# Mutating a nanobody against ribosome hibernation promoting factor

The target was bacterial ribosome hibernation promoting factor, a protein that helps hold ribosomes inactive when growth stalls. The site took in its N-terminal strand, one face of a helix and the loop that follows, and a lysine from another helix.

Target sequence: MNIAITFRQMDATEAVKGYATDKITKLQKFLRQPMQTQVTVSCQNREHTVEVDLHSGTQRFHAHEASDDMYASIDKVVDKLERQIRAHKDNKKGAERASERLLTPTEDD

Starting nanobody, 121 residues: QVQLQESGGGVVGPGGSLRLACAFSGRTDSIIAVAWFRQTPGEERDFVAAIMWSTGGTSYGDFVEGRFTITRDNAKNTVNLQMNFLKPEDTADYYCAALAYRGSSRTYSYWGQGTQVTVSS

Modelled complex:
């Protein structure tokens, strides 16, 4: 597991760093391999932007969110990443189940 | 820097229990989270369990299915993994990892050497 947070066009704050780190670390439970994450946090013209690149094994995810509240932007970007991760996982399960149906002729949905 | 040492691995029959421990030393005040991963030969490491330092919140990999419990012992400076109802597929090297701050804005994973768990009939 690894998280790097870069602050651009704003001063670093422990509160933002801690909040983002805690929320992003919780994504590990949806990922099999140890995750590595790059986070960019910025503020310009009252727009708080968070960009995240997340890697786990060969899987790569990217999300970008902005709002008038930094903590809201972090929440949104983490929710977007979680949805991407779960969608990838569900597609894998869907493919496995389709293969199972072809190999098990008595199985109905 | 954080140093980690795993212990408690061994051989057990199916349905048995083991308790793994991960002892920390060094800059333990910088720890953000501790996790267990496991690895079988020729495969990548798989997530087992994690505990968040700030909240005590826990999470588990899907295959755990309620059989394992991760706990923190602040007095002993350890994190434990209680493993119950062990199955042959739980046979692996188990590694603890600490996510910790190194400097102002970066975190790093510090890994132990691993402890072998073997579940055999």
């Amino acid at each position: 597991m690894n998280i790097a947070i870069t602050f651009r066009q704003m001063d670093a704050t422990e509160a933002v760093k801690g909040y983002a780190t805690d929320k992003i670390t919780k994504l590990q439970k949806f990922l099999r391999q140890p995750m590595q994450t790059q986070v960019t946090v910025s503020c310009q013209n009252r727009e708080h932007t968070v960009e995240v690149d997340l890697h786990s094994g060969t899987q790569r995810f990217h999300a970008h969110e902005a709002s008038d509240d930094m903590y809201a932007s972090i929440d949104k970007v983490v929710d977007k990443l979680e949805r991407q991760i779960r969608a990838h996982k569900d597609n894998k399960k869907g493919a496995e189940r389709a293969s199972e149906r072809l190999l098990t002729p008595t199985e109905d949905d | 820097q954080v140093q980690l040492q795993e212990s408690g691995g061994g051989v057990v029959g199916p349905g048995g229990s083991l308790r793994l421990a991960c002892a920390f030393s060094g800059r333990t005040d910088s720890i953000i989270a501790v996790a267990w991963f496991r690895q079988t030969p020729g495969e990548e490491r798989d997530f087992v369990a994690a505990i968040m330092w700030s909240t005590g919140g826990t999470s588990y990999g899907d295959f755990v299915e309620g059989r394992f419990t991760i706990t923190r012992d602040n007095a002993k400076n350890t994190v434990n993994l209680q493993m119950n109802f062990l199955k042959p597929e739980d046979t692996a090297d188990y590694y603890c990892a600490a996510l910790a701050y190194r400097g102002s804005s970066r975190t790093y994973s510090y890994w132990g050497q691993g402890t072998q768990v073997t579940v055999s009939s």

Residues are numbered sequentially along each chain, not by an antibody scheme. All structures and changes in binding described here were computed, and none was measured.

At the outset, the nanobody's CDR3 paired with the target's strand through backbone hydrogen bonds to I3 and I5. CDR1 and CDR2 lay against target T21, D22, T25 and K29, while the framework covered target Q28 and R32 to P34 and formed salt bridges with R32 and K89. Each mutant was built on the best design so far, called the reference, and ranked against it. All mutations were in the nanobody.

## 1. T107→L

T107 in CDR3 bonded to the backbone of target I3 through both its main chain and its hydroxyl. With leucine there, the mutant ranked far lower. No reliable pose emerged, so there were no new contacts to inspect. Leucine is longer and lacks threonine's β-branching, and may have fitted poorly where the strands paired.

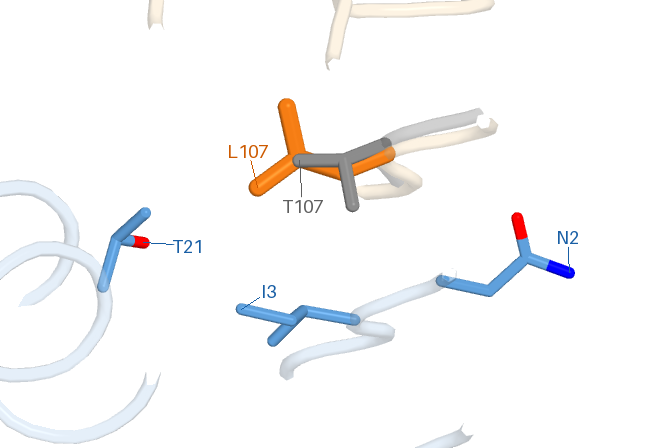
T107→L beside target N2, I3 and T21, with the old side chain gray, the new one orange and target residues blue. Each close-up shows one of several predicted models, with close polar atoms joined by dashes; some don't hold up in repeat predictions, and the text doesn't count them.

## 2. A35→F

A35 in CDR1 only grazed target M1. Phenylalanine ranked higher, and this mutant became the reference. The ring packed against target M1, T25 and Q28, probably filling space between the N-terminus and the helix that a methyl group had left empty.

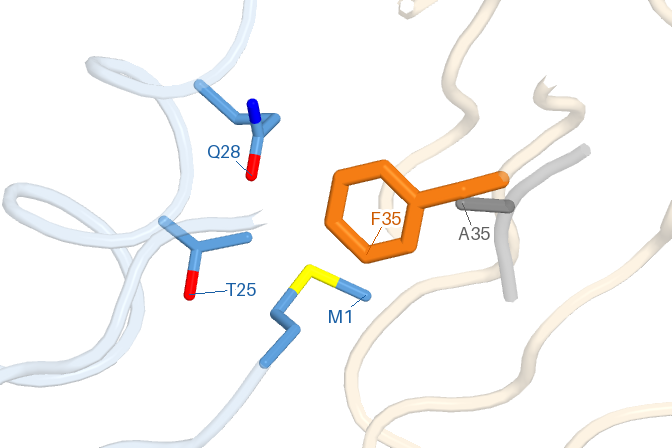
A35→F with target M1, T25 and Q28.

## 3. T55→D and R106→S

T55 in CDR2 had no lasting target contact, and R106 in CDR3 rested on target A4. The pair ranked higher and was carried forward. D55 formed a salt bridge with target K26, S106 brushed I3 and A4, and nanobody F37 gained packing on M1. An acid suits this lysine-rich helix, and shedding an arginine may also have helped, but neither mutation was tested alone.

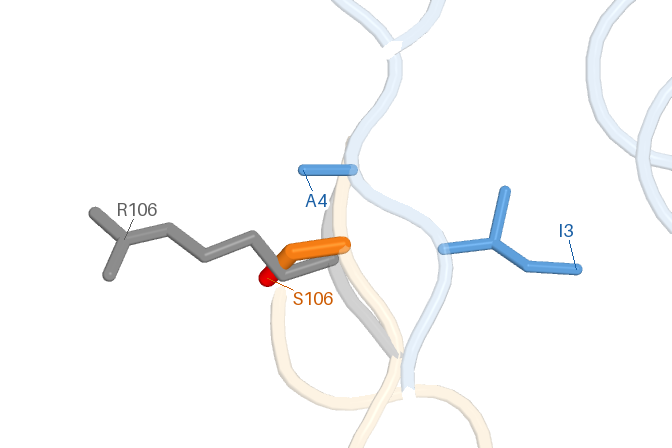
R106→S with target I3 and A4.

## 4. F35→W and L99→I

In the reference, F35 packed on target M1 and Q28, and L99 in CDR3 on M1 and T25. Changing both dropped the mutant far down the ranking. W35 still reached M1 and Q28, along with T25, while I99 lay against target I3 instead of leucine's partners. The larger ring or the altered branching may have strained the packing around M1; the two could not be separated.

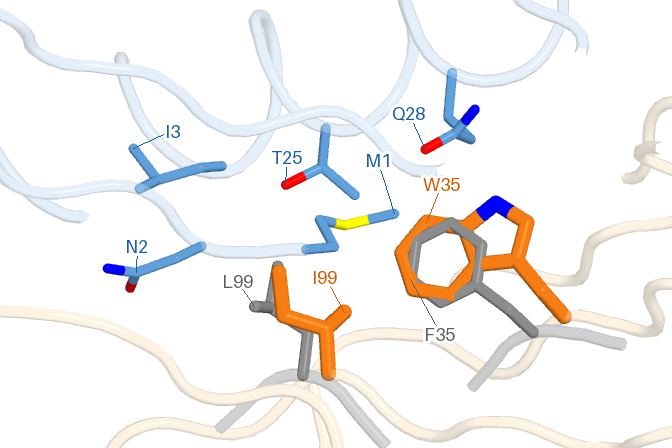
F35→W and L99→I with target M1, I3, T25 and Q28.

## 5. L99→M and T107→I

L99 lay on target M1 and T25, near the hydrogen bonds between T107 and target I3. This mutant ranked lower. M99 packed on M1 and I3. I107 kept the main-chain bond and packed on target I3 and T21, but had no hydroxyl to offer. Extra bulk beside the paired strands was a possible cause, though either mutation could have contributed.

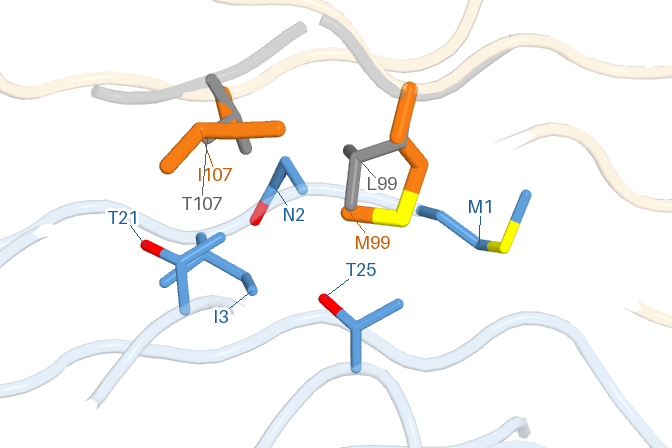
T107→I and L99→M with target M1, I3, T21 and T25.

## 6. I32→T

I32 in CDR1 packed on target T21. Threonine left the ranking about where it was, and the reference stayed. The smaller, more polar side chain made only glancing contact with T21, suggesting that isoleucine's packing there had been worth little.

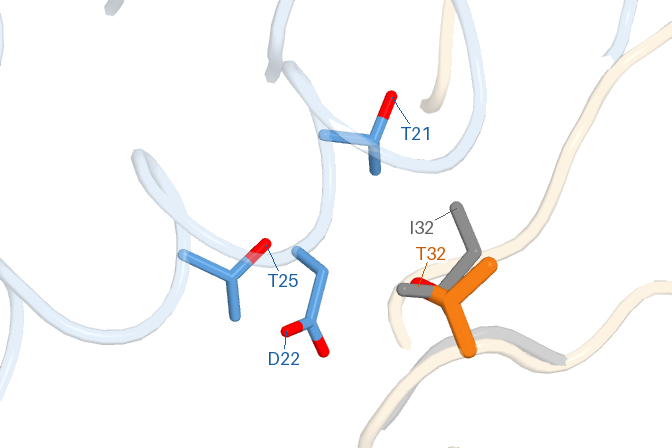
I32→T with target T21, D22 and T25.

## 7. I32→Q and Y101→L

I32 again started on target T21, while Y101 in CDR3 skimmed target K17, G18 and T21. The double mutant ranked below the reference. Neither new side chain held a target contact. Nanobody F37 and L99 also lost their packing on M1, although F47 gained some on R32. Withdrawing both residues from the helix may have loosened the neighboring interface.

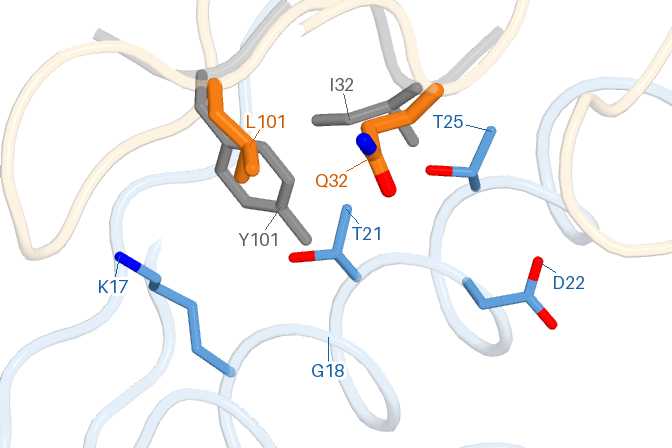
Y101→L and I32→Q with target K17, G18, T21, D22 and T25.

## 8. G56→N

G56 in CDR2 made no persistent contact with the target. The asparagine mutant ranked about level and was not kept. N56 found no partner either, so the loop apparently accepted a side chain here without gaining from it.

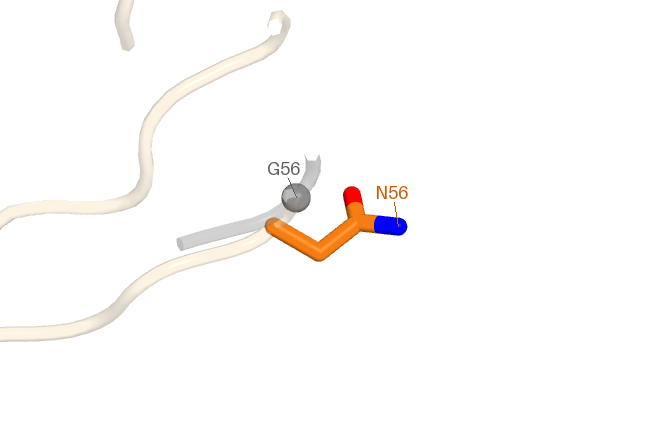
G56→N, with no target residue close enough to draw.

## 9. L99→Y and Y101→H

L99 packed on target M1 and T25, and Y101 lightly touched the helix from K17 to T21. Together the mutations ranked far lower. Y99 packed on M1 and I3 and hydrogen-bonded to the I3 backbone, but H101 had no stable contact, and nanobody S109 lost its main-chain bond to M1. Tyrosine may have crowded the N-terminus despite its new bond, though histidine's share was unknown.

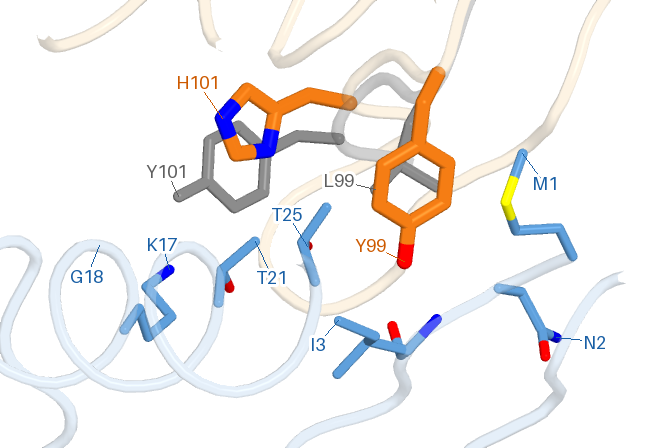
L99→Y and Y101→H with target M1, I3, K17, T21 and T25.

## 10. T107→V

Valine kept the shape of T107 while removing the hydroxyl that bonded to the backbone of target I3. The ranking was essentially unchanged, and threonine stayed. V107 preserved the main-chain bond, although nanobody I32 slipped off T21. The hydroxyl therefore seemed dispensable. Given the leucine and isoleucine mutants, a compact, β-branched side chain was probably what mattered.

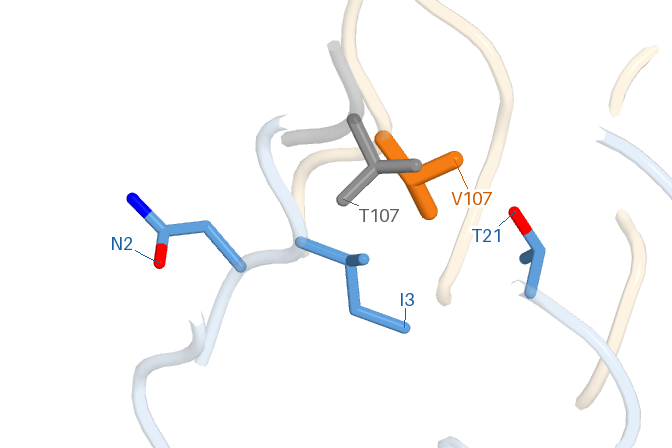
T107→V with target N2, I3 and T21.

## 11. L99→M

This time L99, with its packing on target M1 and T25, was changed alone. Methionine ranked on a par with leucine and was not adopted. It kept T25 and exchanged M1 for I3, as a flexible hydrophobic chain readily might. That pointed to I107, alone or in combination, as the likelier problem in mutant 5.

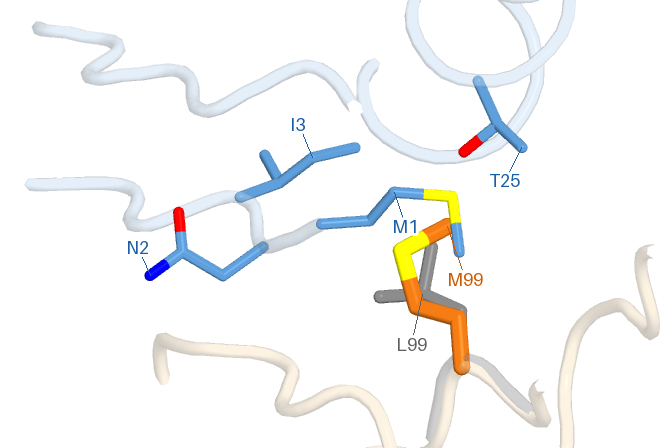
L99→M with target M1, N2, I3 and T25.

## 12. L99→S and Y101→R

These mutations removed L99 from target M1 and T25, and Y101 from its light contact with the helix. The mutant ranked about the same, leaving the reference in place. S99 and nanobody T107 now hydrogen-bonded to the M1 backbone, and S109 traded its main-chain bond with M1 for bonds to target N2. R101 had no regular partner, and I32 left T21. The new polar contacts may have offset the lost packing.

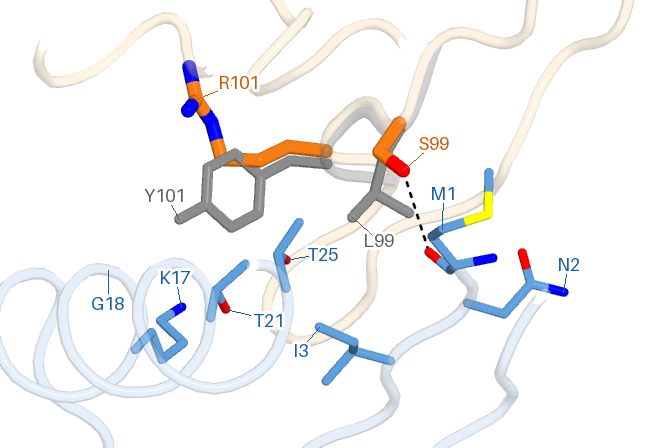
L99→S and Y101→R with target M1, N2, K17, T21 and T25.

## 13. I32→V and A100→V

I32 sat on target T21, whereas A100 in CDR3 had no sustained target contact. The two valines ranked higher and gave a new reference. V32 packed on both T21 and T25, V100 stayed clear of the target, and nanobody S109 lost its main-chain bond to M1. The shorter residue 32 may have seated better on the helix, or V100 may have steadied CDR3; neither was isolated.

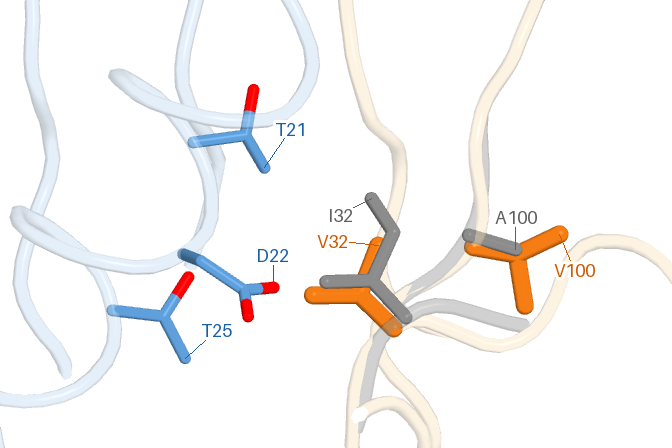
I32→V and A100→V with target T21, D22 and T25.

## 14. S30→G

S30 in CDR1 did not engage the target. Glycine made no real difference to the ranking and was set aside. It too stayed out of the interface, and although nanobody S109 regained its main-chain bond to target M1, no predicted benefit followed.

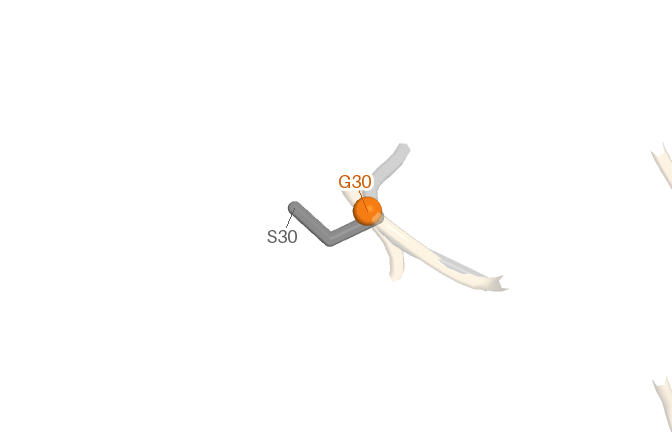
S30→G, with no target residue near enough to be shown.

## 15. V32→I and F35→A

V32 packed on target T21 and T25, and F35 on M1 and Q28. Returning both to their starting residues ranked far lower. I32 reached only T21 and A35 scarcely met M1; elsewhere, nanobody Y101 lost packing on T21 and S109 on M1. In light of mutant 2, losing the ring probably explained much of the fall, though residue 32 may have added to it.

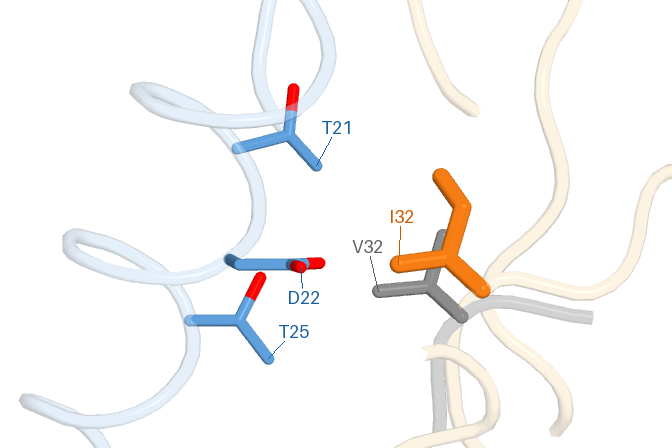
V32→I with target T21, D22 and T25.

## 16. S59→M and S105→R

S59 in CDR2 lay against target K29, and S105 in CDR3 bonded to the backbone of target I5 through its main chain and hydroxyl. The result ranked alongside the reference, which was retained. M59 spread over K26 and K29, and R105 kept only the main-chain bond, while nanobody V32 lost T25. Gains and losses may have cancelled, with strand pairing still intact.

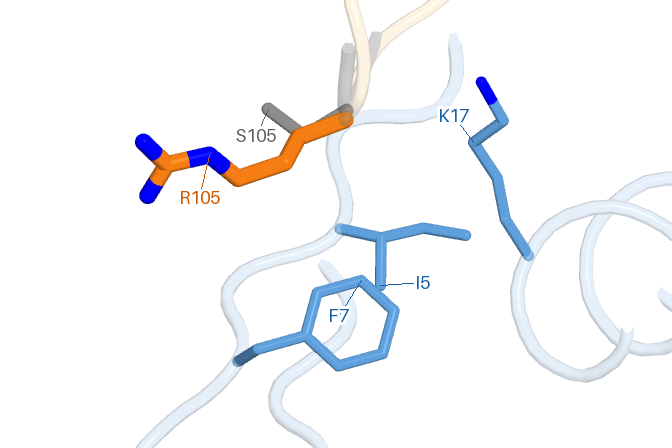
S105→R with target I5, F7 and K17.

## 17. Y108→P

Y108 in CDR3 made only marginal contact with target M1. Proline ranked neither clearly higher nor lower, and was not taken forward. It brushed M1 and N2 while contacts shifted along the loop. Nanobody Y101, G103 and S106 gained hydrogen bonds to target E14, K17 and N2, respectively, but Y101 left T21, and the S105 and T107 hydroxyls lost their bonds. CDR3 seemed to have swapped one arrangement for a comparable one.

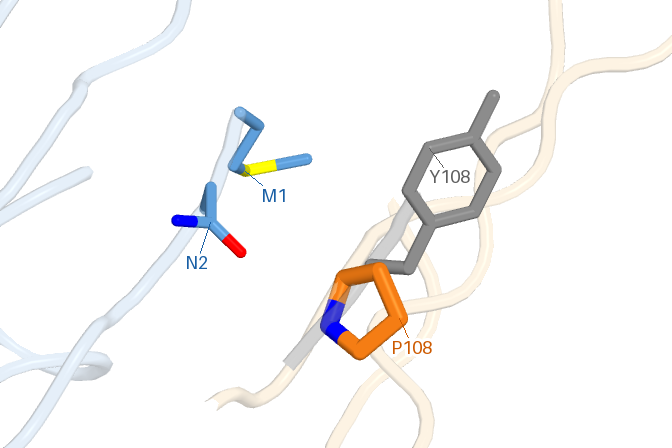
Y108→P with target M1 and N2.

## 18. F35→Y and D55→R

F35 packed on target M1 and Q28, and D55 formed the salt bridge with target K26. This mutant ranked far below the reference. Y35 kept the ring's contacts, but R55 found no partner. Nanobody V32 lost T25, M52 lost K26, and S54 lost its hydrogen bond to D22. Repulsion between arginine and K26 plausibly pushed CDR2 away, although a cost from the tyrosine hydroxyl could not be excluded.

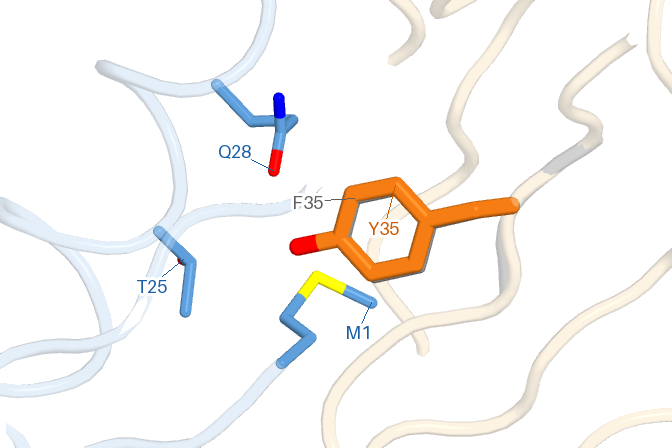
F35→Y with target M1, T25 and Q28.

## The final design and what the target favors

The best design was mutant 13, carrying I32→V, A35→F, T55→D, A100→V and R106→S. It ranked far higher than the starting nanobody, and its interface was predicted with confidence.

Final sequence: QVQLQESGGGVVGPGGSLRLACAFSGRTDSIVAVFWFRQTPGEERDFVAAIMWSDGGTSYGDFVEGRFTITRDNAKNTVNLQMNFLKPEDTADYYCAALVYRGSSSTYSYWGQGTQVTVSS

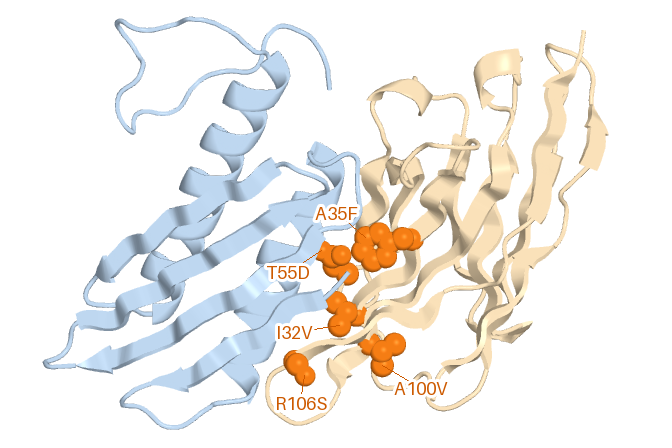
The whole final complex, with the target pale blue, the nanobody pale orange and side chains that differ from the start as orange spheres.

The predictions favored phenylalanine at nanobody position 35, against target M1 and Q28, the only gain traced to a single mutation. They also favored a small hydrophobic residue at 32 over target T21 and T25, and an acid at 55 facing K26, though these arrived with V100 and S106, respectively, and shared the credit.

Along the target's strand, the preference was for preserved backbone pairing from nanobody residues 105 and 107, with compact threonine or valine at 107. Leucine or methionine suited position 99, and serine was tolerated alongside R101. The rest of the modelled interface was never mutated: nanobody F37, F47 and W111 packed around target Q28 to P34, D46 and D62 paired with R32 and K89, and M52 and S54 held the helix near D22.

The predictions argued against leucine at 107 and against stripping the ring from 35. From paired mutations, and so less firmly, they also discouraged isoleucine at 107, glutamine at 32, tryptophan or tyrosine at 35, isoleucine or tyrosine at 99, and a positive charge facing target K26.